# A nanobody against a Flavobacteriales peptidase M20

An arginine flanked by hydrophobic helix surfaces marks this site on peptidase M20 from Flavobacteriales. The binder was a 123-residue nanobody, and the target sequence may represent just one domain of the enzyme. All structures and binding outcomes here came from computation, not experiment.

Target sequence: MEIPDKLKFEYLLSLDNHIETKGIDNRKETMKKIFEITKKIADLGFGEKDIHGITTDEEVYIKYEKWRKANNV

Starting nanobody: QVQLQESGGGLVQPGGSLRLSCAASGDTFNIDSMGWYRQAPGHQRELVAVKDDEDVELYTESVKGRFTISRDNARKMVYLQMNSLKPEDTAVYYCNALTSVSLGGIRIFFHYWGQGTQVTVSS

Backbone model:
């Protein structure tokens, strides 16, 4: 059983958006988004080792970049 | 690589206070955020508090108003002031750091964890 690809991409996007966002109020919202997605992953039964697997998997990043372009995000 | 070392855990009575410390060492120049997670026996590790490099803070609901996260960016330290402690706060508390680097125009993220410090709130 594995985290769905779309959820992996939404996680990476949430991190990218937070880093690129400026302004305290805007960054509070992007930080909340990170933890919403983290909770979705946890609710599916995954933990910190599975999230580490997202961030260290070269194939996930390749697919994520394609997904970003396809969805104009 | 980043190394994280927690300290400040211990045994305390309900209503008491503790201050946790976490020192980051190694390649610390790319730290985007630092925070605290906790894990009680039989439970998943859960977020307690996080603070980013722009001083934005987020807390889990059960600790709002009781816990305060702070950061010393010059010393690469993060602290968790824990007031009005309850038995349900009993857990191993882990320091976390999120870092990132850009490689070929792609941003890559890393999570680092400390070994944990035990907090026990009991009569």
């Amino acid at each position: 059983m594995e985290i769905p690809d779309k959820l992996k991409f939404e996680y990476l996007l949430s991190l990218d958006n937070h880093i690129e966002t400026k302004g305290i109020d805007n960054r509070k919202e992007t930080m909340k988004k990170i933890f919403e997605i983290t909770k979705k992953i946890a609710d599916l039964g995954f933990g910190e080792k599975d999230i580490h697997g997202i961030t260290t998997d070269e194939e996930v990043y390749i697919k994520y970049e394609k997904w970003r372009k396809a969805n104009n995000v | 690589q980043v190394q994280l070392q927690e300290s400040g855990g211990g045994l305390v009575q309900p209503g008491g206070s503790l201050r946790l410390s976490c020192a980051a060492s190694g390649d610390t120049f790319n730290i985007d955020s630092m925070g605290w997670y906790r894990q009680a026996p039989g439970h998943q590790r859960e977020l307690v508090a996080v603070k980013d490099d722009e001083d934005v803070e987020l807390y889990t609901e059960s600790v709002k108003g009781r816990f305060t996260i702070s950061r010393d960016n010059a010393r690469k330290m993060v602290y968790l002031q824990m007031n009005s402690l309850k038995p349900e706060d009993t857990a191993v508390y882990y320091c976390n750091a999120l870092t990132s680097v850009s490689l070929g125009g792609i941003r890559i993220f890393f999570h680092y964890w400390g070994q944990g410090t035990q907090v026990t709130v009991s009569s």

Residues are numbered sequentially along each chain, not by an antibody scheme. In the starting model, the binder's CDR2 formed salt bridges to that arginine, target R27, and covered target M31 and F35. CDR3 lay across target L15, D16, I19, T55 and Y61, while framework residues reached target E48. Each variant made one change to the reference, meaning the best design up to that point, and was compared with it.

## 1. F109R

With F109R in CDR3, predicted affinity was lower. The phenylalanine had packed against target L12, L15, D16, I19 and T55, with its backbone hydrogen-bonded to target T55 and Y61. The arginine variant could not be placed with confidence, so its contacts are unknown. A flexible, charged side chain was probably a poor substitute for a ring in this largely nonpolar pocket, despite the nearby aspartate. The starting design remained the reference.

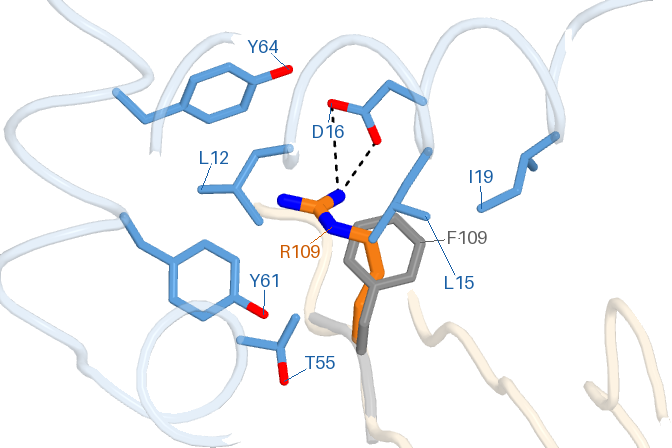
F109R beside target L15, D16, I19, T55 and Y61, with the old side chain in gray, the new one in orange and target residues in blue. In every panel, a dashed line is a polar contact in that particular model; some don't hold up in repeat predictions, and the text doesn't count them.

## 2. V56A

V56A, in CDR2, was predicted to stabilize the complex greatly. Valine had touched target I24, R27, K28 and M31, whereas alanine touched only R27. Elsewhere, binder Y37 gained contact with target F35, binder R107 lost its salt bridges to target D16 and E20, and binder F109 left target L12.

These contacts do not readily explain so large a gain. One possibility is that the branched valine crowded the helix and alanine let the nanobody settle better. V56A was carried forward.

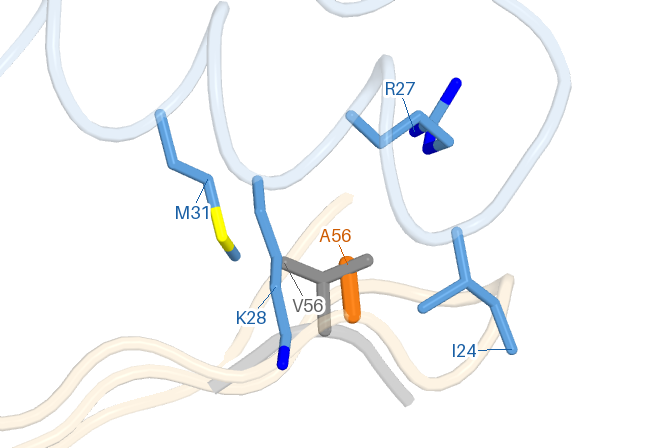
V56A with target I24, R27, K28 and M31.

## 3. F109I

The modelled interface deteriorated sharply with F109I. In the reference, the ring rested on target L15, D16, I19 and T55, and the residue's backbone bonded to target Y61. Isoleucine, like arginine, yielded no reliable binding arrangement. Hydrophobicity alone therefore seemed insufficient, and the pocket may need the reach and flat face of an aromatic ring. F109 stayed.

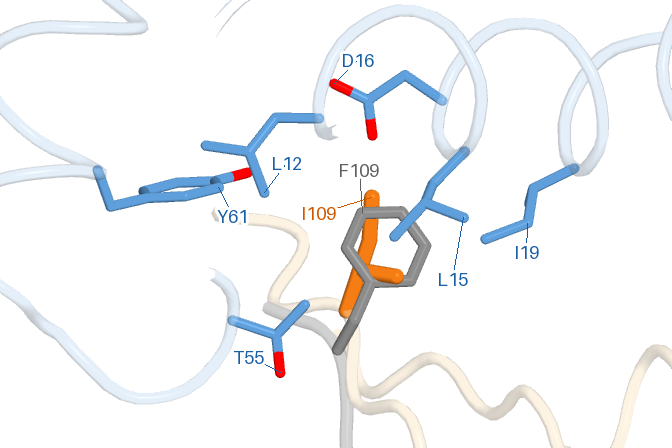
F109I among target L12, L15, D16, I19, T55 and Y61.

## 4. R107Y

Predicted affinity was much lower for R107Y in CDR3. Tyrosine lay against target I19 just as arginine had, but binder D32 lost its own contact with I19. Although the arginine formed no salt bridge in this reference, its positive charge may still have suited the nearby target D16 and E20. The change was discarded.

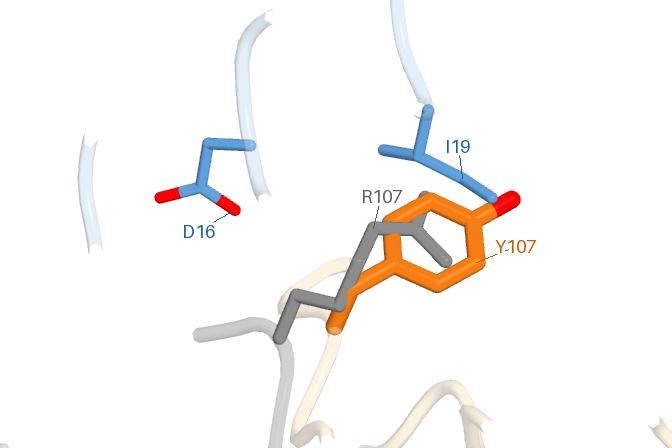
R107Y next to target D16 and I19.

## 5. I106F

I106F, also in CDR3, was predicted to destabilize the complex. Isoleucine had contacted only target E65. Phenylalanine extended to target Y61 and I62 as well, and binder R107 regained its salt bridge to target D16. The added contacts leave the loss unexplained, and the reference kept I106.

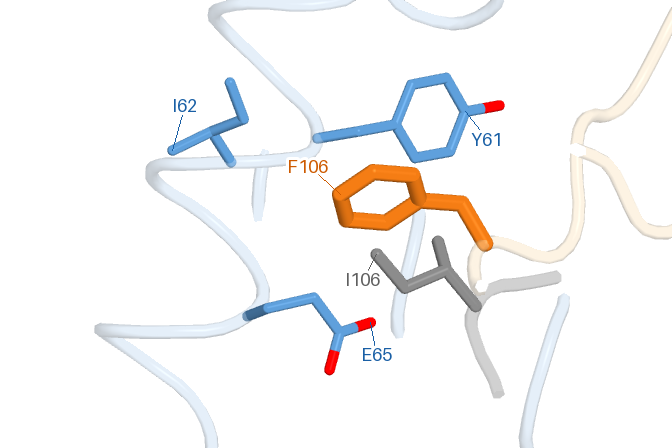
I106F with target Y61, I62 and E65.

## 6. E57M

Under E57M, the modelled interface deteriorated. At this CDR2 position, both glutamate and methionine only grazed target K28 and M31. Binder R107 recovered its salt bridges to target D16 and E20, while binder Y37 came off target F35. Methionine offered little new packing, and it removed a negative charge that may have complemented the target's lysine. E57 was retained.

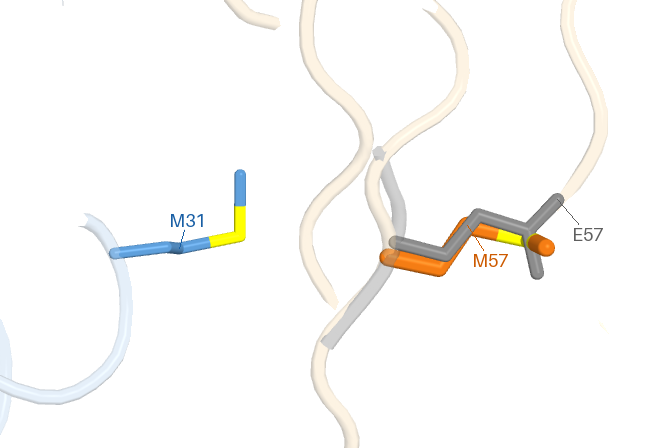
E57M near target M31.

## 7. V50F

V50F lowered predicted affinity. This CDR2 valine had touched both target M31 and F35, but phenylalanine reached only F35. Binder D52 gained packing against target H18, and binder R107 again paired with target D16 and E20, without making up the difference. The ring was probably too bulky for the space where valine bridged two hydrophobic side chains. The reference was unchanged.

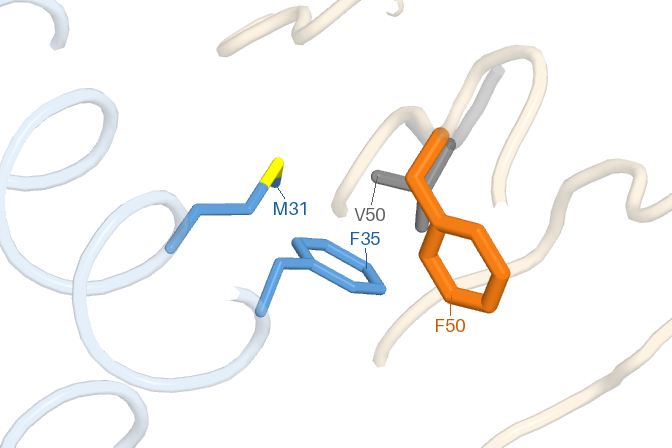
V50F against target M31 and F35.

## 8. F109Y

With F109Y, predicted affinity was higher. Tyrosine preserved the packing on target L15, D16, I19 and T55 and the backbone bond to target Y61. It added hydrogen bonds to the backbone of target L15 and D16, to the D16 side chain and, through its own backbone, to target T55.

Of the residues tried here, only tyrosine combined an aromatic ring with a hydroxyl, which plausibly let it fill the pocket and satisfy the polar groups lining it. V56A/F109Y became the reference.

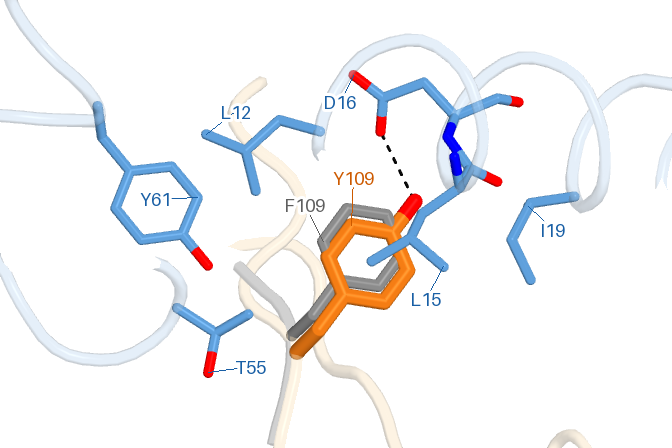
F109Y among target L12, L15, D16, I19, T55 and Y61.

## 9. I106Y

I106Y left predicted affinity about the same. Isoleucine now touched target Y61 and E65, and tyrosine touched the same pair, while binder F110 picked up a contact with target T56. Since phenylalanine had fared worse in an earlier reference, an aromatic ring appeared to offer no advantage here. The change was not adopted.

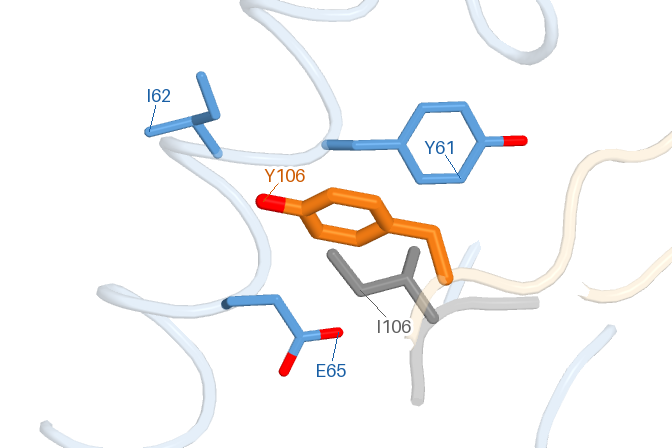
I106Y with target Y61, I62 and E65.

## 10. I108F

The modelled interface improved with I108F in CDR3. Both side chains packed on target Y61, but phenylalanine presumably offered a broader, flatter surface to that aromatic ring. The gain came even though binder Y109 lost its packing on target I19 and its backbone bond to target T55. The reference became V56A/I108F/F109Y.

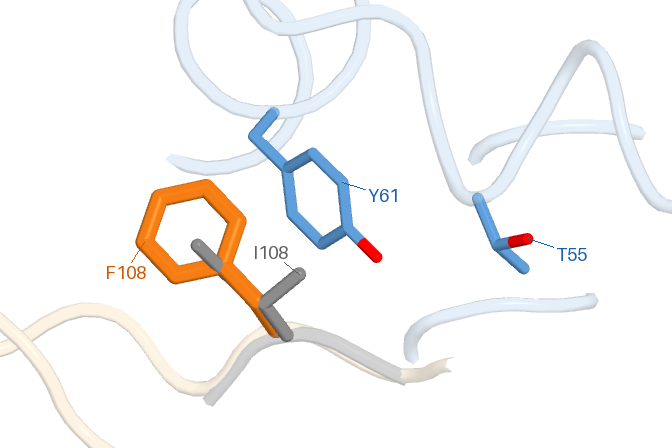
I108F beside target T55 and Y61.

## 11. I106T

I106T was predicted to leave the stability of the complex essentially unchanged. The smaller, more polar threonine kept the contact with target Y61 and gave up the one with target E65. That tolerance suggested that packing on E65 contributed little. Isoleucine stayed in the reference.

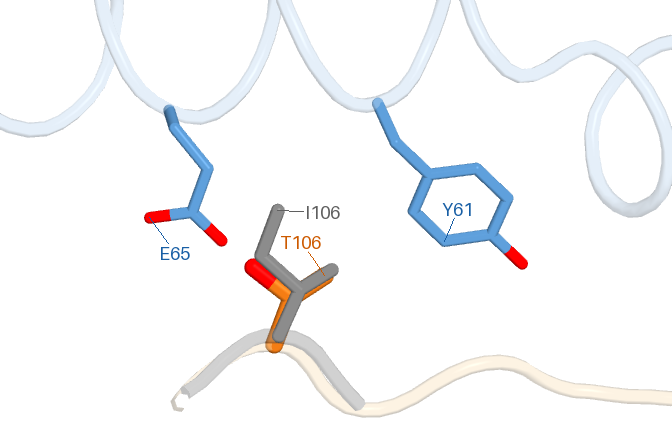
I106T with target Y61 and E65.

## 12. D32L

D32L, in CDR1, was predicted to destabilize the complex. Leucine lay against target I19, as aspartate had. Binder R107 regained both salt bridges and binder Y109 its backbone bond to target T55, while binder I106 lost target E65. A hydrophobic partner for I19 looks attractive, and the contacts do not show why it scored a loss. D32 was kept.

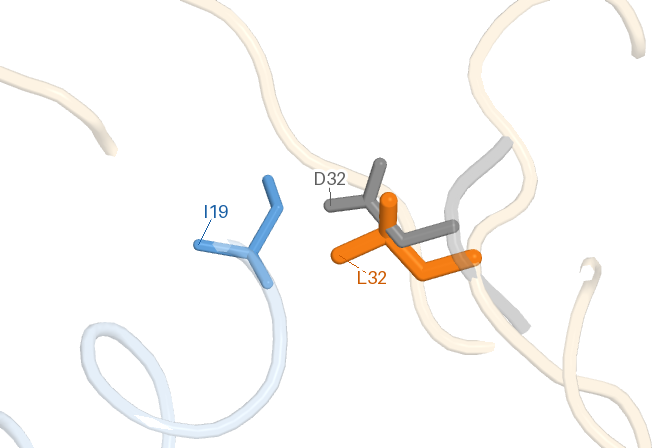
D32L next to target I19.

## 13. L58F

Predicted affinity was far lower with L58F in CDR2. Leucine had spanned target M31, K32 and F35, whereas phenylalanine touched only K32. The larger, rigid ring apparently could not sit in the same hollow on the helix, and so forfeited both hydrophobic partners. The variant was set aside.

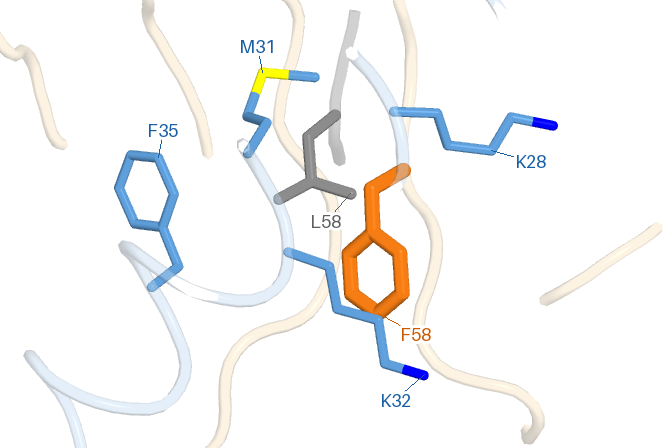
L58F with target K28, M31, K32 and F35.

## 14. D32V

With D32V, the modelled interface deteriorated. Valine maintained the contact with target I19, binder F110 gained target T56, and binder I106 lost target E65. Two aliphatic replacements had now fallen short while touching the same target residue. The aspartate's charge or polarity may have mattered, perhaps by supporting the binder's loop conformation. It remained in place.

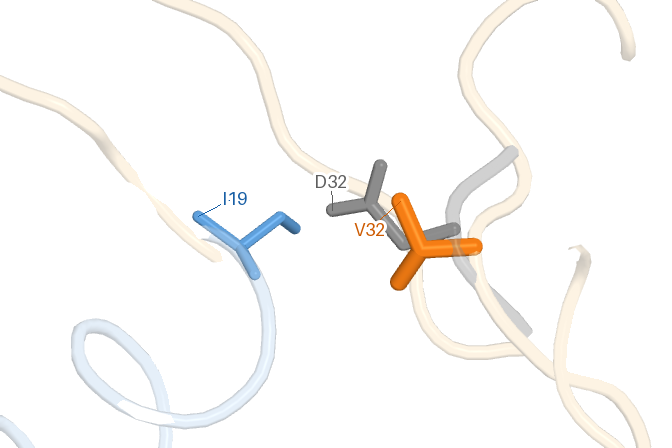
D32V next to target I19.

## 15. F108T

F108T was predicted to destabilize the complex severely. Threonine still touched target Y61. Binder Y109 regained its backbone bond to target T55 and binder F110 reached target T56, while binder I106 lost target E65. With phenylalanine ahead of isoleucine and far ahead of threonine, this position seemed to reward a large nonpolar surface against Y61. F108 was retained.

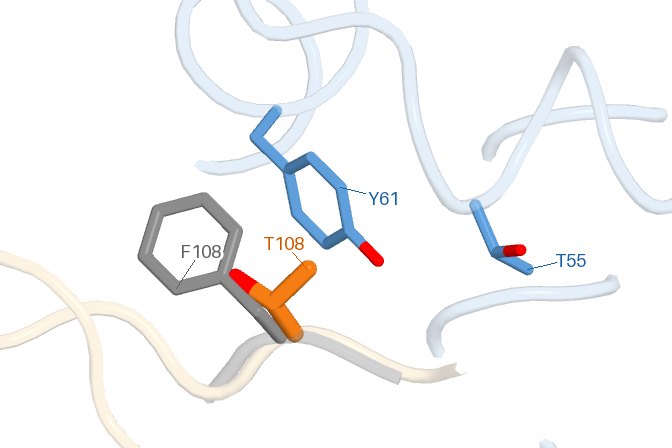
F108T beside target T55 and Y61.

## 16. L58V

L58V made predicted affinity much lower. Valine touched the same target M31, K32 and F35 as leucine, and binder Y109 regained packing on target I19, so no lost partner accounted for the drop. The shorter side chain may have filled the space less snugly. Given that phenylalanine also fared badly, leucine's size and shape both appeared important, and it was kept.

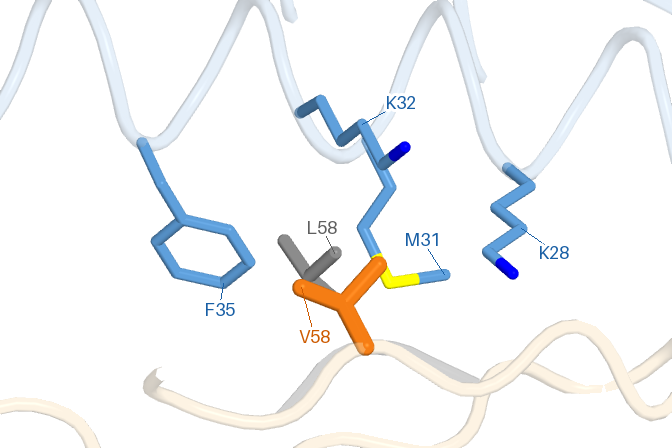
L58V with target K28, M31, K32 and F35.

## The resulting design

The best design was V56A/I108F/F109Y. Its predicted affinity was much higher than that of the starting nanobody, and its interface was modelled with confidence.

Final sequence: QVQLQESGGGLVQPGGSLRLSCAASGDTFNIDSMGWYRQAPGHQRELVAVKDDEDAELYTESVKGRFTISRDNARKMVYLQMNSLKPEDTAVYYCNALTSVSLGGIRFYFHYWGQGTQVTVSS

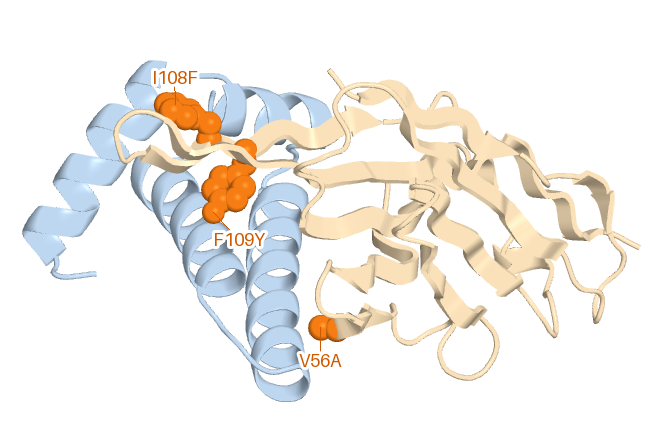
The final complex, with the target in pale blue, the binder in pale orange and the side chains changed from the start as orange spheres.

## What this target wants from a binder

In CDR3, the predictions favored tyrosine at binder position 109, where it packed on target L15, D16 and T55 and hydrogen-bonded to L15 and D16. They favored phenylalanine at 108 against target Y61, and arginine over tyrosine at 107. Position 106 tolerated threonine or tyrosine without benefit, but did worse with phenylalanine.

In CDR2, they favored closely fitted aliphatic side chains along target R27, M31 and F35: alanine at binder position 56, valine at 50 and leucine at 58. Binder D52, D53 and E54 formed salt bridges to target R27 in the final model, and framework Y37 and L47 covered target F35. Binder R45 paired with target E48, and binder H111 bonded to target Y11. None of these supporting residues was varied, so their individual worth is untested.

The predictions argued against non-aromatic residues at binder position 109, a small polar residue at 108, phenylalanine at 50 or 58, valine at 56 or 58, and hydrophobic replacements for binder D32 or E57. Extra contacts were an unreliable guide, since the R107 salt bridges repeatedly returned in variants with lower predicted affinity.